# Interface mutations in a minibinder designed against HspQ

Target, heat shock protein HspQ from Kordiimonas: MAKIHIAQFAPGQIVKHTAFGYRALIFDVDATYSQSPEWYDIMAEGKPRKDRPWYHILVDGEDHTTYVAECNLEICHETDCFEHPMMDSLFDPAAHSVSDYAARFVVN

Starting minibinder, 66 residues: QSLKEIIANRLLREAMAMRERALKGEASDEEIINLREEIERIVKKYGLSERTRRFILGFVEVPPLN

Backbone model:
């Protein structure tokens, strides 16, 4: 019997894109690919597997979000000075780590 | 502190603890699935938001087996 595996990353984690090198902050996790077939054809570089987790991320130093497959992310140990205009609406602005962001999640 | 916040924080702590066990290979598949179902039930019972639901479940997100 196959053993299940949880997603490698969680909301509130800062990660690094393995190909493009930018830092990102995860704010939502999909168990599998959830966007349109058109988005996949246009935007999904390397055509990563759809049957693994995909992550909604804030791109460090930008004002937009994007969507990245698990295989294109790795742990980032440099978590300071992350900037994104959506952070304050999603996370406590005083948070400085994955634990801080998760502990400061705004419940509605 | 509201009741919803108290409940959401408890669920988040349980999800984070289960995630840690799962990453160490110390959680059974059934334990993970059962916690996810319990979170869904409690989220519905107390009217927690979809944003809160997704955030908490994201700590124990599981792709389908194949």
């Amino acid at each position: 019997m196959a053993k299940i595996h949880i997603a490698q990353f969680a909301p509130g984690q800062i990660v690094k894109h393995t190909a493009f090198g930018y830092r990102a902050l995860i704010f939502d996790v999909d168990a599998t690919y959830s966007q349109s077939p058109e988005w996949y054809d246009i935007m999904a570089e390397g055509k990563p597997r759809k049957d693994r987790p995909w992550y909604h991320i804030l791109v460090d130093g930008e004002d937009h979000t994007t969507y990245v497959a698990e295989c294109n992310l790795e742990i980032c140990h440099e978590t300071d000075c992350f900037e994104h205009p959506m952070m304050d609406s999603l996370f406590d602005p005083a948070a400085h780590s994955v634990s801080d962001y998760a502990a400061r999640f705004v419940v509605n | 502190q509201s009741l919803k916040e108290i409940i959401a924080n408890r669920l988040l702590r349980e999800a984070m603890a289960m995630r840690e066990r799962a990453l160490k290979g110390e959680a059974s598949d059934e334990e993970i699935i059962n916690l996810r179902e319990e979170i869904e039930r409690i989220v519905k019972k107390y009217g927690l938001s979809e944003r809160t639901r997704r955030f908490i479940l994201g700590f124990v997100e599981v792709p389908p087996l194949n």

The site comprises the target's N-terminal segment (A2 to P11), a partly acidic stretch (D28 to T32) with nearby P53, and a C-terminal region including S89, F91 and A102 to N108. The binder meets it with three helices and a C-terminal strand.

All structures and binding changes are computed predictions, not laboratory measurements. Each candidate derives from, and is compared with, the best design so far, termed the template. Residues belong to the binder unless assigned to the target.

## The helices and the target's terminal regions

The G58Y substitution greatly reduces predicted affinity for the target. G58, in helix 3, only grazes target F9, A10, P11 and V29, and the candidate has no reliable bound arrangement. A tyrosine ring probably cannot fit where glycine lets the helix approach closely.

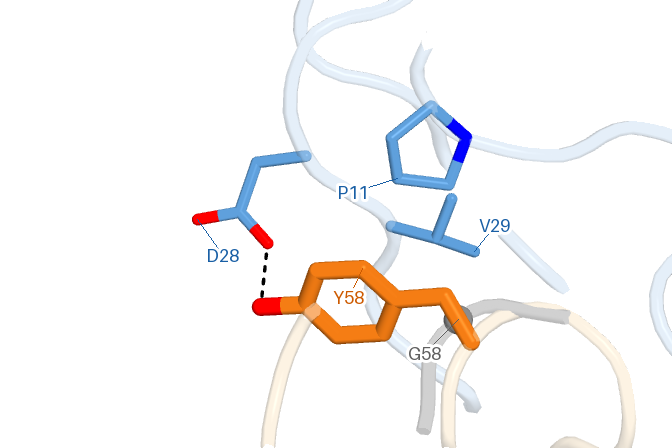
G58Y near target P11, D28 and V29, with the old residue in gray, the new side chain in orange and target residues in blue. Throughout, dashed lines are the polar contacts of just the one model drawn; the text counts only contacts that most of the models share.

The predicted effect of A27W on binding is negative. This loop alanine has no persistent target contact. Tryptophan rests against target K3, while L65 loses its contact with target A2. An added contact evidently need not improve the interface as a whole.

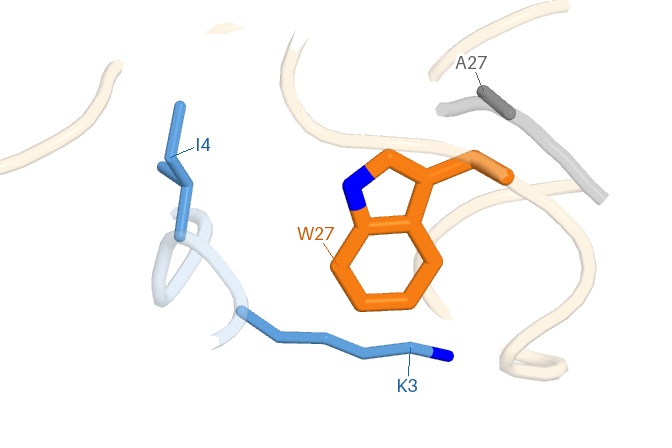
A27W beside target K3 and I4.

The D29N variant, set against the template, is modelled as a roughly equivalent binder. In helix 2, D29 lies against target K3 and I4 and hydrogen-bonds to the latter's backbone. Asparagine keeps both interactions with target I4 but leaves K3, suggesting that the negative charge is dispensable. Contacts of V62 with target I6 and L65 with target A2 also lapse.

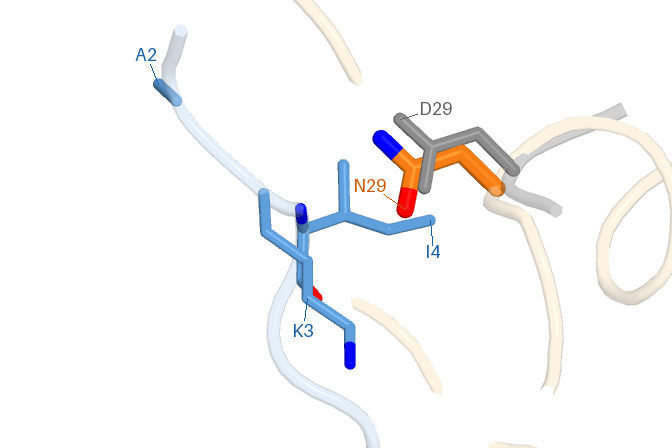
D29N beside target A2, K3 and I4.

With R19L/R51K, predicted binding deteriorates sharply. In the template, R19 of helix 1 lies across target I6, F9 and A10 and hydrogen-bonds to the backbone of target A7 and Q8. R51 of helix 3 contacts target F105 and bonds to the backbone of target S89 and V106. The candidate cannot be placed with confidence. Leucine lacks side-chain hydrogen-bond donors and lysine offers fewer than arginine, but this pair cannot apportion the loss.

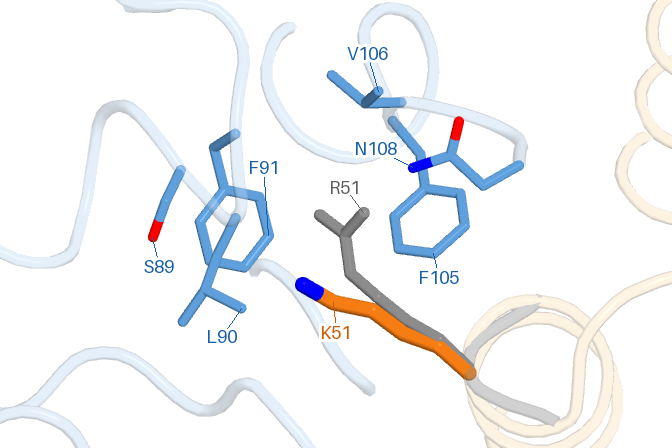
R51K near target S89, L90, F105 and V106, with the variant laid onto the template's pose.

## The strand and peripheral positions

L12Y/P63V counts as a large setback for predicted binding. L12, in helix 1, only brushes target A102, whereas tyrosine contacts target A102 and F105 and bonds to the backbone of target P11. In the strand, P63 rests on target H5 and P53; valine keeps the former contact and forms a backbone hydrogen bond with target K3.

The binder also shifts. E61 changes backbone partner from target A7 to H5, F59 leaves target A10 and P11 to pair with A7, and M16 meets target A10. This slipped strand register may explain the loss, although the pair does not reveal which mutation causes it.

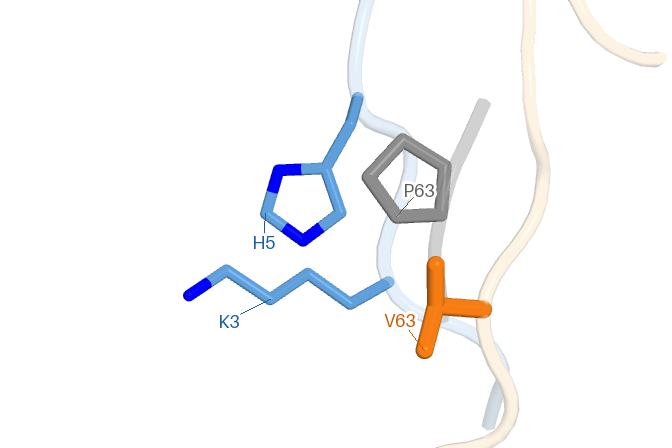
P63V beside target K3 and H5, with the old binder laid onto the new pose.

The D29E substitution is essentially neutral with respect to predicted affinity. The longer glutamate still touches target I4 but gives up the bond to its backbone and the contact with target K3. Neither lost interaction therefore appears essential.

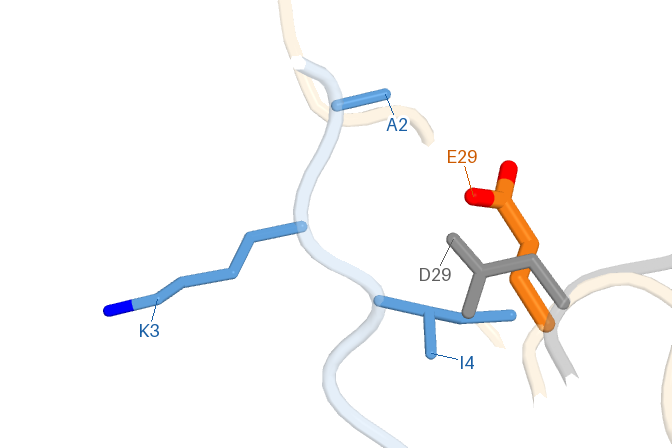
D29E beside target A2, K3 and I4.

The computed effect of K4E on binding is neutral. K4, in helix 1, makes only glancing contact with target V107, and glutamate has no lasting partner. The charge reversal probably lies too far toward the rim to matter.

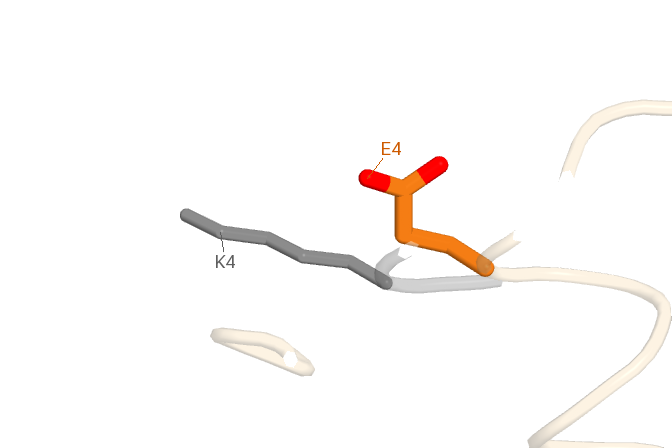
K4E, with no target residue close enough to be drawn.

## Helices 1 and 3 and the binder's tail

Relative to the template, the R51E variant is predicted to be a weaker binder. Arginine's hydrogen bonds to the backbone of target S89 and V106 disappear, as does its contact with target F105. Glutamate makes no stable replacement, plausibly because a carboxylate cannot donate hydrogen bonds to backbone carbonyls.

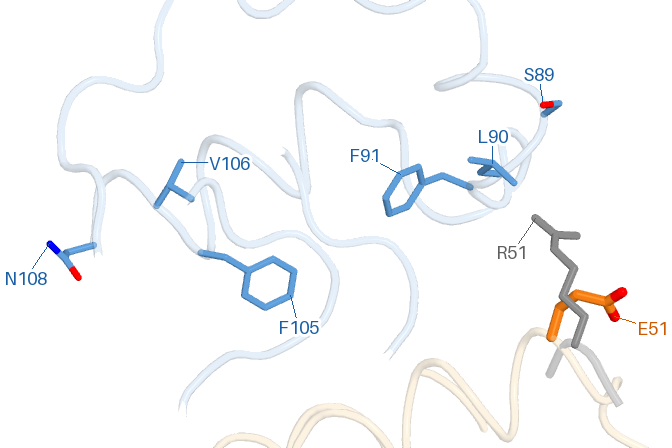
R51E near target S89, F91, F105, V106 and N108.

With N66G, modelled binding holds steady. Neither asparagine nor glycine at the binder's C-terminus engages the target persistently, so this side chain appears dispensable.

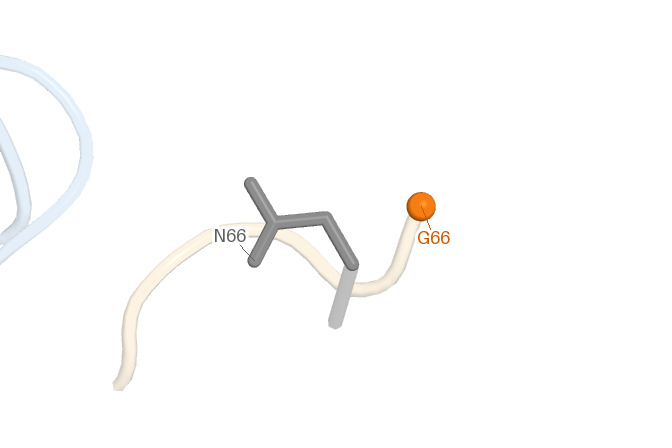
N66G, with the old binder laid onto the new pose and no target residue near enough to be drawn.

R51K/R54K amounts to a loss for predicted binding. K51 bonds to the backbone of target S89 and L90, abandoning target F105 and V106. K54, also in helix 3, preserves arginine's contact with target D28, salt bridges with target D28 and D30, and bond to the backbone of target V29. V62 loses target I6. The contacts change more at position 51, but either lysine could contribute to the decline.

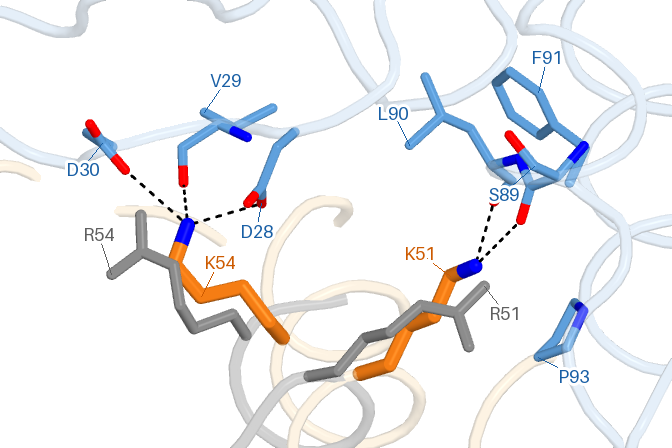
R51K/R54K with target D28, V29, D30, S89 and L90.

The N9R/M16Q double substitution enhances predicted affinity and replaces the starting design as the template. Neither original helix 1 residue has a steady partner on the target. R9 now hydrogen-bonds to the backbone of target A103 and F105, while Q16 skims target D100 and A102. R51 exchanges its bond to target S89 for one to target N108, and L65 loses target A2. Arginine's reach to the backbone is a plausible source of the gain, although the two mutations are not separated here.

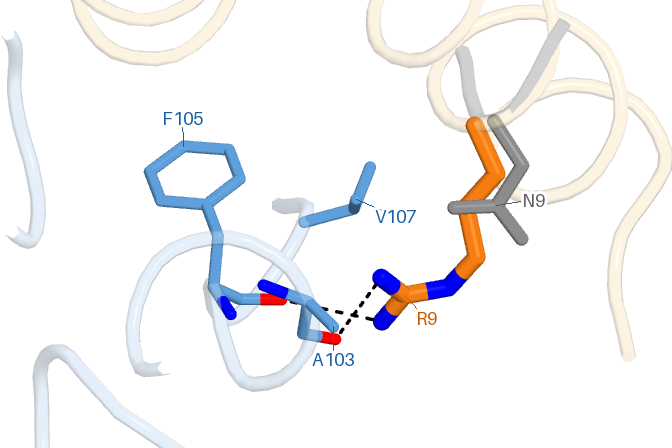
N9R beside target A103, F105 and V107.

## Around target A7 and the acidic stretch

The expected effect of E61Q on binding is neutral. Both loop residues pair with target A7 through the backbone and contact target V29 and A31. Glutamine adds a contact with target D30 and a bond to the backbone of target V29. However, R54 loses its own bond to that residue and P63 leaves target P53, so the changes may cancel. The template keeps E61.

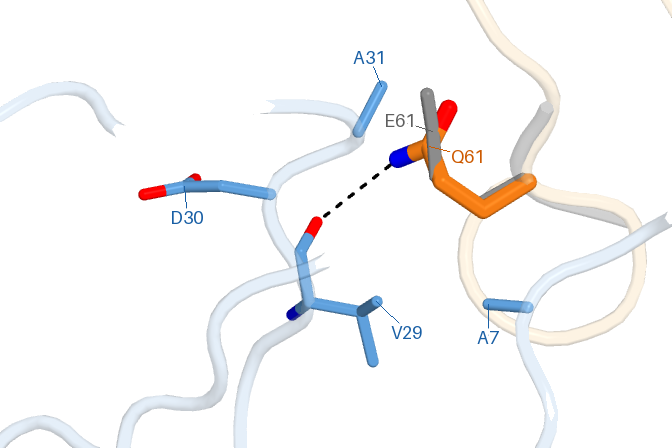
E61Q with target A7, V29, D30 and A31.

The R19I variant is predicted to be a far weaker binder than the template. Isoleucine cannot reproduce arginine's side-chain bonds to the backbone of target A7 and Q8, and no dependable bound arrangement emerges. Consistent with R19L/R51K, this single mutation suggests that hydrophobic bulk cannot replace a long hydrogen-bond donor here.

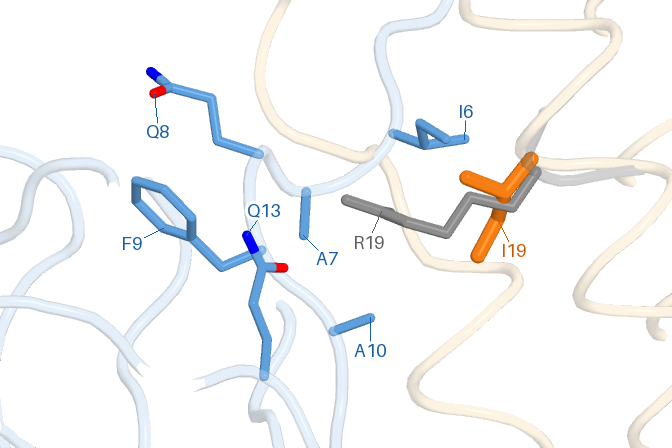
R19I near target I6, A7, Q8, F9 and A10, with the variant laid onto the template's pose.

With R54V, computed binding falls steeply. Valine still touches target D28 but forms neither the salt bridges with target D28 and D30 nor the bond to target V29. Elsewhere, I32 loses target I6, and R51 switches from target N108 back to S89. The acidic stretch appears to need a long, positively charged partner.

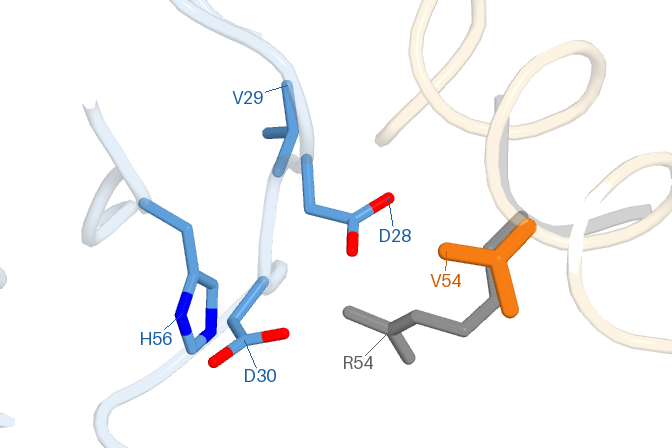
R54V facing target D28, V29, D30 and H56.

## Along the target's N-terminal strand

P63V counts as a gain for predicted binding and is carried into the template. Here proline contacts only target P53. Valine contacts target H5, A31, T32 and P53 and forms a backbone hydrogen bond with target H5. L65 also pairs with the backbone of target K3 and rests on target K3 and H5, while R19, A22 and L23 lose target I6.

Unlike proline, valine has a backbone NH and suits an extended conformation, which probably lengthens the strand pairing. The earlier L12Y/P63V loss may thus reflect the tyrosine, alone or in combination, although the templates differ.

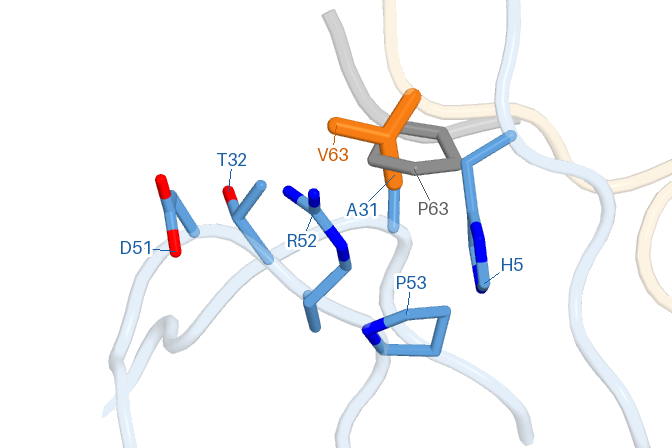
P63V among target H5, A31, T32 and P53.

The D29P substitution leaves predicted affinity about unchanged and is not retained. Proline loses aspartate's bond to the backbone of target I4 but still lies against that residue and adds target A2, while R51 gains a bond to target N108. Contact with target I4 is common to every residue tried here, which may explain the tolerance.

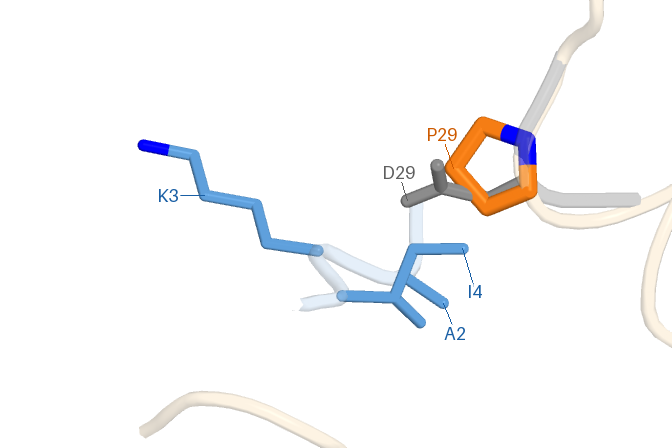
D29P beside target A2, K3 and I4.

The predicted effect of R9N/V63P on binding is strongly negative. N9 lacks arginine's bonds to target A103 and F105, and P63 keeps only target P53, losing the pairing with target H5. S49 also loses its bond to target N108, and R51 leaves target F105 and V106 for S89. R19 and A22 regain target I6, apparently without compensating. Because Q16 remains, the result supports the joint value of R9 and V63, and the template keeps both.

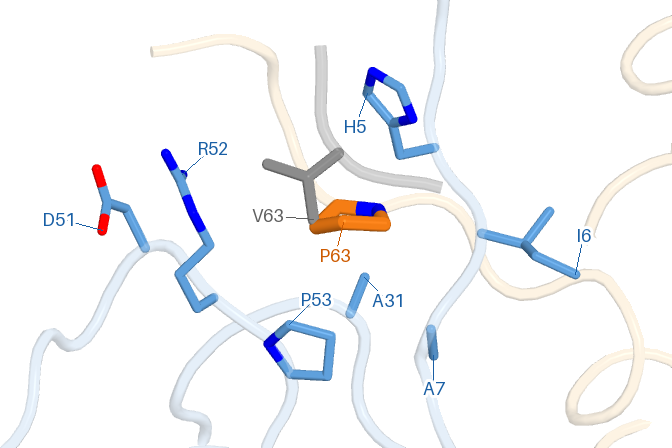
V63P near target H5, I6, A31 and P53.

## The interface as a whole

The best design carries N9R/M16Q/P63V. Its interface is modelled with confidence, and it is predicted to bind far better than the starting design.

Final sequence: QSLKEIIARRLLREAQAMRERALKGEASDEEIINLREEIERIVKKYGLSERTRRFILGFVEVVPLN

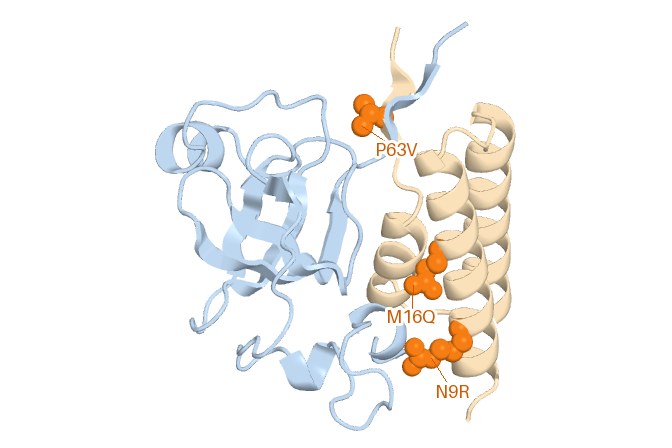
The final complex, with the target in pale blue, the binder in pale orange and side chains that differ from the start as orange spheres.

The predictions favor long hydrogen-bond donors directed at the target's backbone: R19 at target A7 and Q8, R51 at target V106, and probably R9 at target A103 and F105. They also favor R54 opposite target D28 and D30, and a strand that pairs with target A7, H5 and K3 through E61, V63 and L65. Hydrophobic contacts accompany these, with F55 and F59 around target P11 and A102 and I32 against target I4 and I6, although no mutation tests those three binder positions.

Positions 4, 29, 61 and 66 tolerate the substitutions tried. The predictions disfavor aliphatic residues at 19 or 54, an acid at 51, lysines at 51 and 54 together, proline at 63, and large aromatic side chains at 27, 58 and possibly 12.